Q: The target is 4-phosphopantoate--beta-alanine ligase: MAATTRMSLSGTSHVTLPPEDHPRYKSLMAREKLVEAADAVARQGLIAHGRGEAFDYLLGEQTCPPAMDAIRAAASMMVGATNPVISVNGNVVALAAREIAHLSEVSGAKVEINLFHRTPERVAALTRMMGDAGVKALGENDDANIPGLTSERAKCCSDGIGSADVVLVPLEDGDRCRALVDMGKQVITIDLNPLSRTAQTAHVTIVDELTRCLPLLTESVRVGAEVEDFDNEKNLQKVIDFISDRLSRTD

The starting binder is a nanobody, numbered sequentially along its chain: QVQLVESGGGLVQAGGSLRLSCAASGFTFRRYIMGWYRQAPGKQRELVAAISGQGITFYGDSVKGRFTISRGNAKNTVYLQMNSLSVEDTAVYYCARDAWDISGDDDDDDDDYWGQGTQVTVSS

Folding the sequences together gives this model.
């Protein structure tokens, strides 16, 4: 029985590898190869913006089949929601404000500005930018808090995230994602790293590039996608297997 | 390494115009909101204008209608066209890539980056 005392760079825990004939052996080895590949791409300076963009290269810069399954599951959740909310940060506004506005229009979801380094000036500026993109965003009337977070990052709107049953949180950190789940919200995220805390914590994780997947999500909402049996952990494993298969073919 | 280099400052008479440029390097320019800030002597630094990667703009109330922010994503350059200048516009103007938030667990550098600034002086 072979044993390893160290695992992924994005998950820092002791992992003992099972024997090679154990059902989990291939999955654990695939994850370790994925971490090594992502780190190699980042070290080579191929992507200036960190490990997330390295994962997009590893995906082949495409919406992979398990990402499409997650898109349909996310759409089903948004269609079925009473109070769907899209939580956007500055990076989402910078990259995809118009795509978010279009998704909001089609889904009926409210858009709320939600920042890690929150100031009233930043919220006001992003709210105006979203307005110019086609949606009146919430954020300036921050009359509620997300339990489990501290200081300005905890603030939210009672009419938005506070009352939401489903929250889409693109490009979000793991602490905020956990806090929303702990509030009892159904959480959808978009994250290029299938191994991240955020990806592992959300109820549905779309492992895809933001501007590529948002039109697909909007179309899935428009057609009224219905998905009943989505398992996020299994779907994330399918993403890892997809990348692992690609790496094996290029060796 | 992130670098922001401003140019185009100078002395101008009231009612005149000036165009600032900022050359950016060391990051994927189109992914960030770029901003112009200014600081007059004895005053706090204030946001003048901002522009998203999709070209969506924001203006501070004191400059709206007179200033225009734009960007050339192919040239990694952000511009500030300043018209109808008054003495109150005298300040050091800074190009910035402001840390508006953190992108997921695979964070890019979240620090604020500022140029060295360019002086704009409006004569009465």
């Amino acid at each position: 029985m072979a044993a390893t005392t160290r695992m992924s760079l994005s998950g820092t825990s002791h992992v003992t590898l099972p024997p090679e004939d154990h059902p989990r052996y291939k999955s654990l080895m695939a994850r370790e190869k994925l971490v090594e590949a992502a780190d190699a791409v980042a070290r080579q300076g191929l992507i200036a913006h960190g490990r997330g963009e390295a994962f997009d290269y590893l995906l082949g810069e495409q919406t992979c089949p398990p990402a499409m399954d997650a898109i349909r599951a996310a759409a089903s959740m948004m269609v079925g929601a009473t109070n769907p909310v899209i939580s956007v940060n500055g990076n989402v506004v910078a990259l995809a404000a118009r795509e978010i506005a279009h998704l909001s229009e089609v889904s009926g979801a409210k858009v709320e500005i939600n920042l890690f380094h929150r100031t009233p000036e930043r919220v006001a500026a992003l709210t105006r930018m979203m307005g110019d993109a086609g949606v009146k965003a919430l954020g300036e009337n921050d009359d509620a808090n997300i339990p489990g977070l501290t200081s300005e990052r905890a603030k939210c709107c009672s009419d938005g995230i506070g009352s939401a049953d489903v929250v889409l949180v693109p490009l979000e950190d793991g602490d905020r994602c956990r806090a929303l789940v702990d509030m009892g919200k159904q959480v959808i995220t978009i994250d290029l790293n299938p191994l991240s805390r955020t990806a592992q914590t959300a109820h549905v994780t779309i492992v895809d590039e933001l501007t590529r997947c948002l039109p697909l999500l909007t179309e899935s909402v428009r057609v009224g996608a219905e998905v009943e049996d989505f398992d996020n952990e299994k779907n994330l494993q399918k993403v890892i297997d997809f990348i692992s298969d690609r790496l094996s073919r290029t060796d | 390494q992130v670098q922001l280099v401003e140019s185009g400052g100078g002395l101008v008479q009231a009612g005149g115009s000036l165009r600032l440029s900022c050359a950016a390097s060391g990051f994927t320019f189109r992914r960030y909101i770029m901003g112009w800030y200014r600081q007059a002597p004895g005053k706090q630094r204030e946001l003048v204008a901002a522009i998203s990667g999709q070209g969506i703009t924001f203006y501070g109330d004191s400059v709206k209608g007179r200033f225009t922010i734009s960007r050339g994503n192919a040239k990694n350059t952000v511009y500030l066209q300043m018209n109808s200048l008054s003495v109150e516009d005298t300040a050091v103007y800074y190009c910035a890539r402001d840390a508006w938030d953190i992108s997921g667990d695979d964070d890019d550098d979240d620090d604020d980056y500022w140029g060295q600034g360019t002086q704009v002086t409006v004569s009465s």

How does it sit?

A: Its CDR2 lies against the target's helices around Ala94 and Met129. CDR1 reaches target His49 and Glu53, while CDR3 sets Trp100 against target Leu126 and brings aspartates to target Arg51, Arg122 and Arg197. These structures and all the binding outcomes are computed predictions, not measurements.

Q: Is Q54V+I56T bad news for binding?

A: Yes, predicted binding is worse. Binder Gln54 hydrogen-bonds to target Glu99 and nearby backbone, which valine's side chain cannot do. Binder Ile56 rests against target Arg98, Met129 and Ala133, and threonine is smaller and more polar. Either loss could matter, but the mutant cannot be placed reliably.

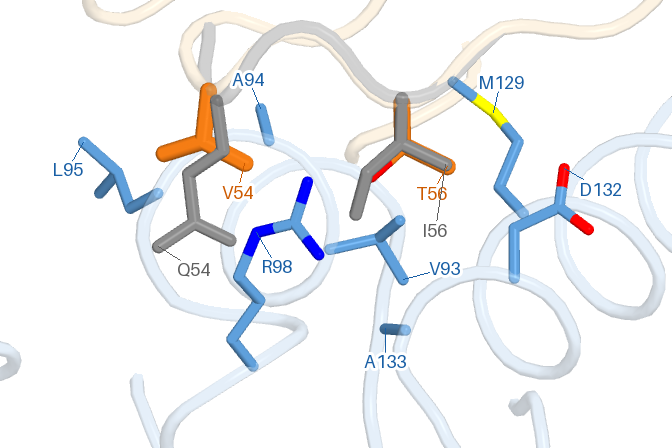
Q54V+I56T laid onto the parent's pose near target Leu95, Arg98 and Met129, with old side chains gray, new ones orange and target residues blue. In every panel, a dashed line is a polar contact in that particular model; the description keeps to bonds found in a majority of the models.

Q: How would T57S+F58Y alter engagement with the target?

A: It strengthens predicted engagement, and this mutant becomes the parent sequence. Binder residue 57 only grazes the target either way. Tyr58 keeps the ring's contacts with target Ala125 and Arg128 but not Met129, and binder Asp61 loses its salt bridge to target Arg128. The contacts do not explain the gain.

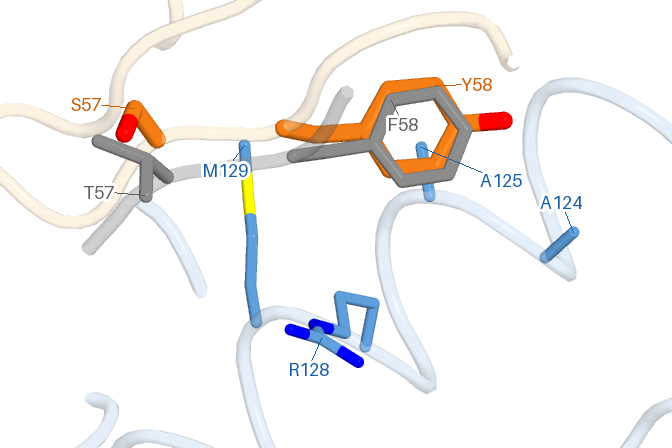
T57S+F58Y beside target Ala125, Arg128 and Met129.

Q: Briefly: T28K+A50W and binding?

A: Impairs it, in the model. Binder residue 28 still touches target Glu53 but loses its hydrogen bond there. Where binder Ala50 hardly reaches the target, tryptophan presses against target Arg122 and Ala125, while binder Trp100 loses its contact with Ala125 and its backbone hydrogen bond to target Gly90. The two large rings may compete for space.

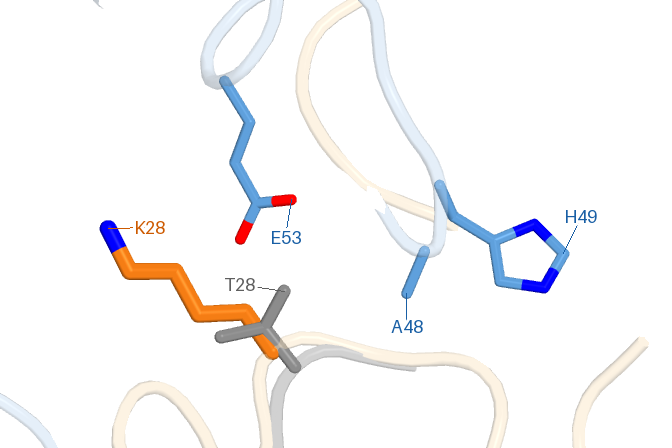
T28K near target His49 and Glu53.

Q: What is the net effect of I56V+D98H+I102Y on the parent sequence?

A: A large net loss in predicted binding. The changes shorten binder Ile56, remove Asp98's salt bridge to target Arg122, and put a ring at the lightly engaged position 102. With no dependable structure for the mutant, the cause stays open.

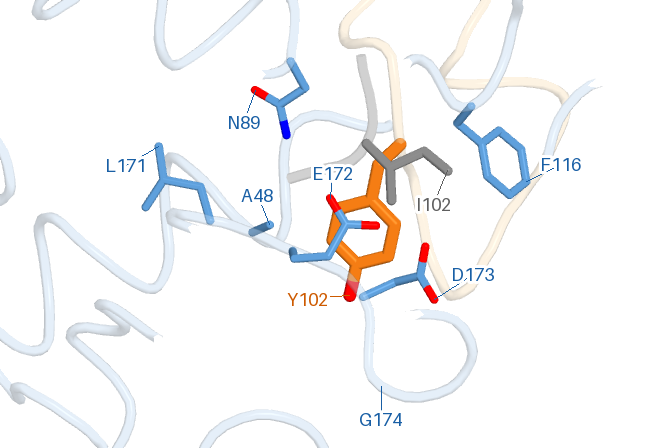
I102Y near target Asn89, Phe116 and Leu171.

Q: Is D101T+D107S bad news?

A: Neither good nor bad: predicted binding is about level, so the parent sequence stays. Binder residue 101 shifts from target Asn89 to Asn91, residue 107 gives up a faint contact with target Arg51, and binder Gln54 gains packing against target Arg98. Neither acidic side chain seems essential here.

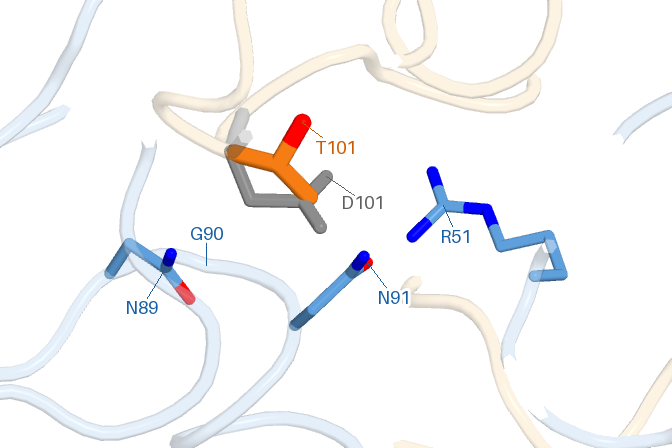
D101T beside target Asn89, Gly90 and Asn91.

Q: How would T28I+D101A affect engagement?

A: It leaves modelled engagement much the same and is not kept. Binder Ile28 trades a hydrogen bond to target Glu53 for packing against it and His49. Binder Ala101 touches target Phe116 and bonds through its backbone to target Asn89, where aspartate simply packs. Binder Arg31 and Gln54 gain backbone hydrogen bonds, but Asp98 loses its salt bridge, so gains and losses may cancel.

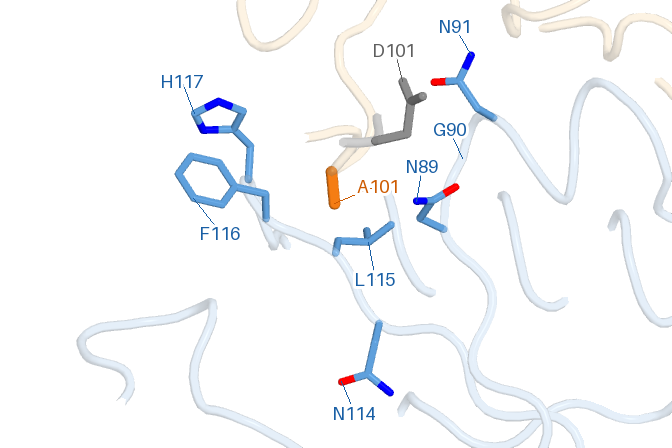
D101A near target Asn89 and Phe116.

Q: In short: S52I+D110G and binding?

A: Impairs it severely, by prediction, leaving no trustworthy placement. In the parent sequence, binder Ser52 sits against target Ala94, where a branched isoleucine may not fit. Glycine also strips away the Asp110 side chain, which lies by target His117, and may loosen CDR3.

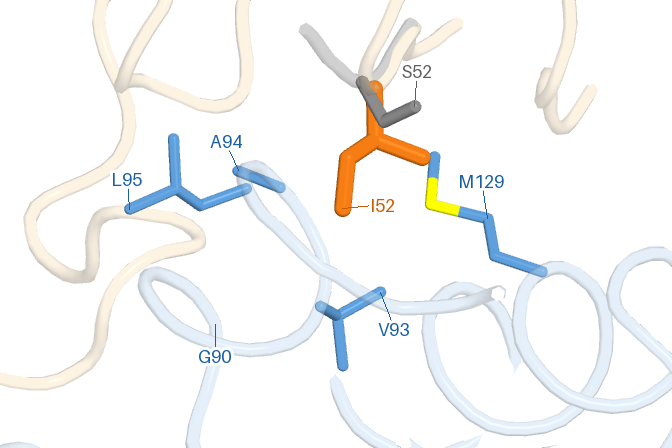
S52I laid onto the parent's pose near target Val93, Ala94 and Met129.

Q: What is the net effect of Y58F+I102F?

A: A net loss in predicted binding. Binder residue 58 sheds its hydroxyl, keeps target Ala125 and Arg128, and regains Met129. Binder Phe102 meets target Asn91, whereas isoleucine only brushes its neighbours. This added packing does not account for the decline, and neither change is tested alone.

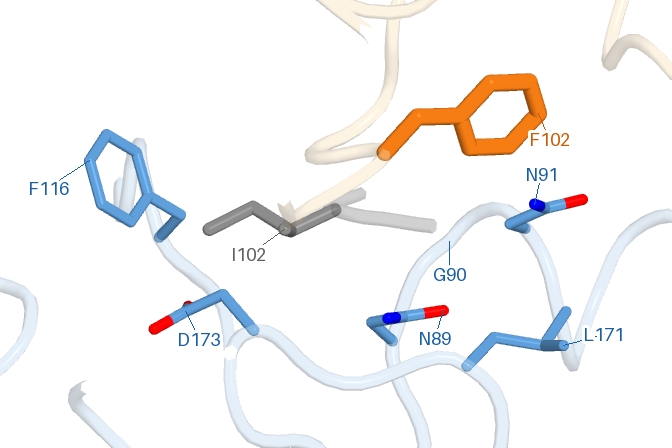
I102F near target Asn89, Asn91 and Phe116.

Q: Is I56V+S57T+I102Y bad news for binding?

A: No, the prediction is good news, and this becomes the parent sequence. Binder Val56 keeps isoleucine's partners and adds target Asp132. The restored Thr57 hydrogen-bonds to that aspartate through both backbone and side chain, where serine scarcely touches it. Binder Tyr59 and Asp61 gain bonds to target Arg128, while Gly53 and Gln54 give up bonds to target Ala94 and Leu95.

Binder Tyr102 makes only light contact, so the gain plausibly comes from CDR2 settling toward target Asp132. Two of these changes also appear in I56V+D98H+I102Y, so they are not harmful in every setting.

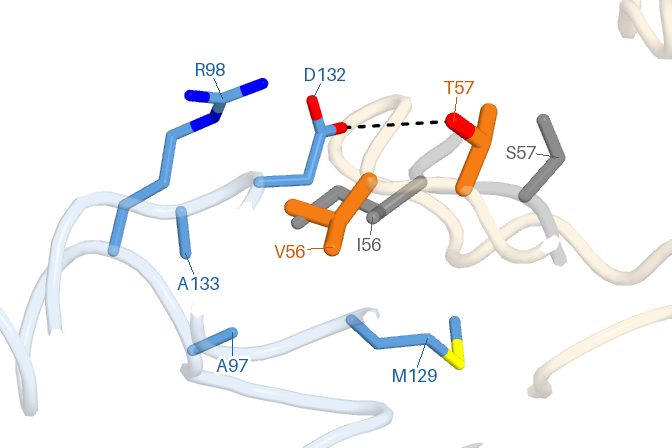
I56V+S57T beside target Arg98, Met129 and Asp132.

Q: How would G104H+D107Y alter engagement?

A: It greatly weakens predicted engagement, despite new contacts. Binder Gly104 only skims target Asp173, whereas histidine reaches target Leu171 and hydrogen-bonds to Asp191. Binder Tyr107 extends aspartate's contact with target Arg51 to Gly50 and Gly52. Meanwhile CDR2 regains contacts at target Ala94 and Leu95 but loses Gln54's packing against target Arg98 and Tyr59's bond to target Arg128. Bulk in CDR3 may disturb the fit elsewhere.

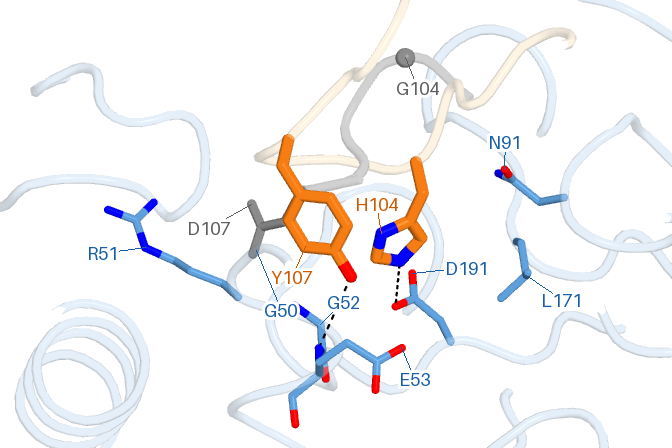
G104H+D107Y near target Arg51, Gly52, Leu171 and Asp191.

Q: Briefly: Q54N+T57A+D105K and binding?

A: Sharply impairs it, by prediction, with no reliable pose. Asparagine shortens binder Gln54's reach toward target Glu99, and alanine removes the hydroxyl that bonds to target Asp132. Lysine reverses the charge of binder Asp105, which pairs with target Arg197. Any of these could contribute.

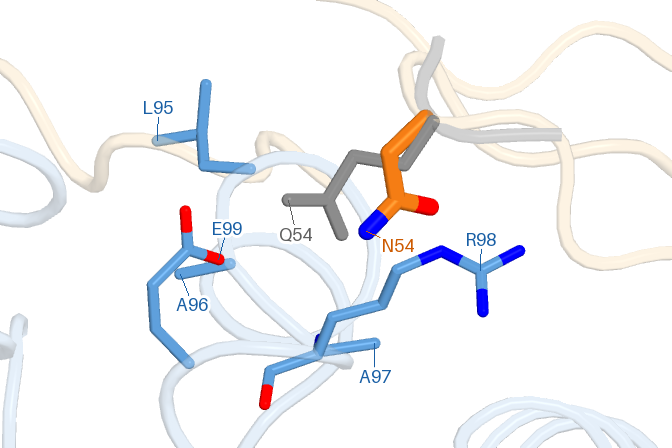
Q54N laid onto the parent's pose near target Ala97, Arg98 and Glu99.

Q: What is the net effect of making A50F+D105N in the parent sequence?

A: A large net loss in computed binding, and the mutant's position is uncertain. Neutral asparagine cannot keep binder Asp105's salt bridge to target Arg197. Phenylalanine replaces the small binder Ala50 near target Met129 and may crowd the interface, as suspected for tryptophan.

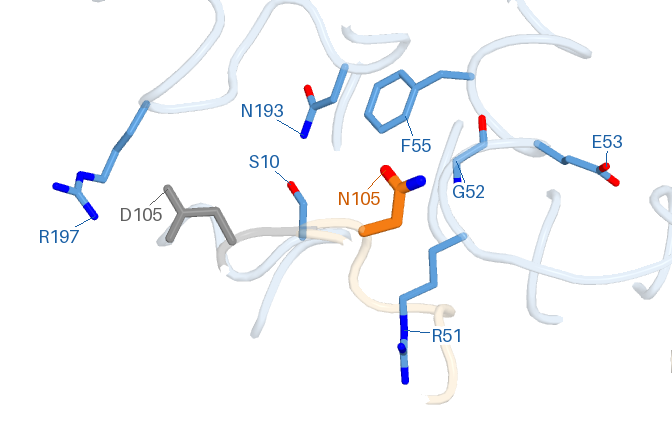
D105N laid onto the parent's pose near target Arg51 and Arg197.

Q: Is T28W+D105W bad news?

A: Yes, predicted binding is far worse. In the parent sequence, binder Thr28 hydrogen-bonds to target His49, and Asp105 engages target Arg197 and the Gly174 backbone. Bulky tryptophans probably suit these polar sites poorly, though no convincing pose emerges to show it.

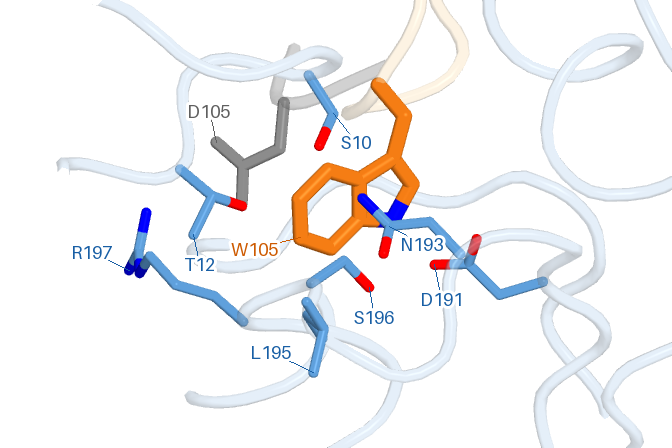
D105W laid onto the parent's pose near target Asn193 and Arg197.

Q: How would G53V+V56E affect engagement?

A: It weakens modelled engagement greatly, and the mutant finds no clear seat. Binder Gly53 lies by target Ala94, perhaps with little room for a side chain. Glutamate at binder position 56 would bring charge to target Met129 and Ala133, and could be repelled by Asp132.

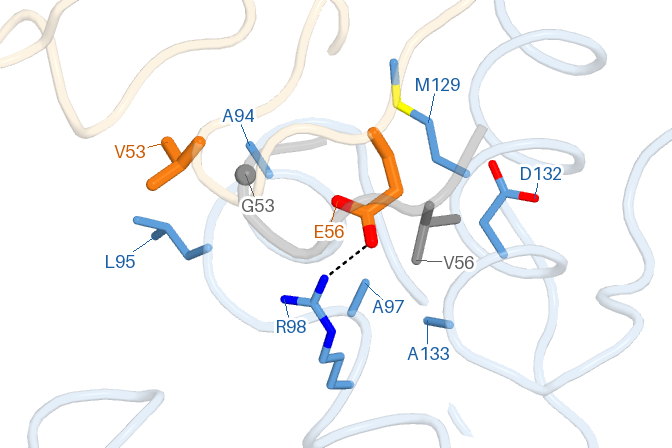
G53V+V56E laid onto the parent's pose near target Ala94, Met129 and Asp132.

Q: Briefly: Y59H+D98H and binding?

A: Improves it, by prediction, and both changes are kept. Binder Tyr59's backbone hydrogen bond to target Arg128 fades to a light touch with histidine. Binder Asp98 only grazes target Arg122 in this parent sequence, and His98 has no lasting target contact. The contacts do not explain the gain, although D98H may cost less with no salt bridge left to break.

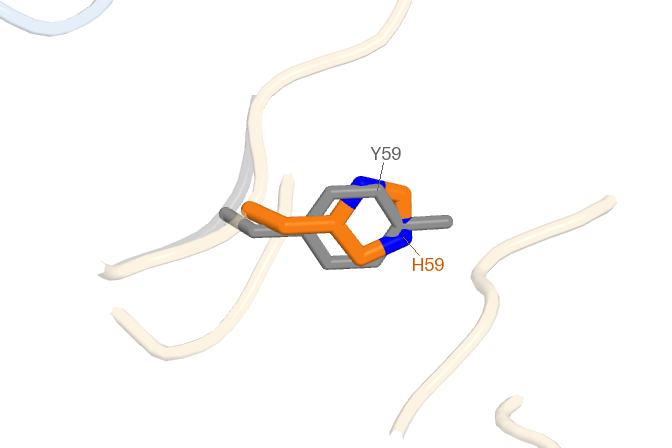
Y59H, with no target residue close enough to be drawn.

Q: Which design is best overall?

A: That last mutant, which carries I56V+F58Y+Y59H+D98H+I102Y relative to the start: QVQLVESGGGLVQAGGSLRLSCAASGFTFRRYIMGWYRQAPGKQRELVAAISGQGVTYHGDSVKGRFTISRGNAKNTVYLQMNSLSVEDTAVYYCARHAWDYSGDDDDDDDDYWGQGTQVTVSS

Its predicted binding is far better than the starting design's, with moderate confidence in the modelled interface.

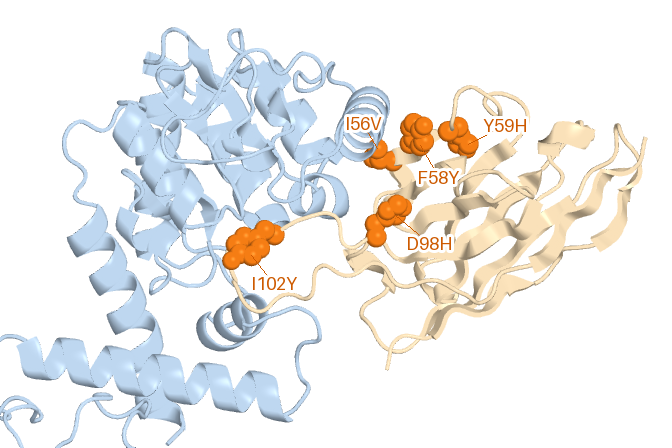
The whole final complex, with the target pale blue, the binder pale orange and side chains that differ from the start as orange spheres.

Q: What does this target want from a binder?

A: The predictions favor a closely fitted CDR2: small residues at 52 and 53 beside target Ala94, glutamine at 54 to reach target Glu99 and nearby backbone, and a nonpolar side chain at 56 against target Met129 and Ala133. Threonine at 57 can bond to target Asp132, while Tyr58 and framework Asp61 engage target Arg128.

Elsewhere, the favored design has Thr28 at target His49, Arg31 paired with target Glu53, Trp100 against target Ala125 and Leu126, and an acid at 105 near target Arg51 or Arg197. Binder position 101 appears more tolerant.

The predictions disfavor mutants with bulk at binder positions 50, 52, 53 or 104, an acid at 56, or no acid at 105. All these changes come in combinations, so each preference is an inference. Context matters too: I56V+D98H+I102Y sharply lowers predicted binding in one parent sequence, yet all three changes belong to the best design.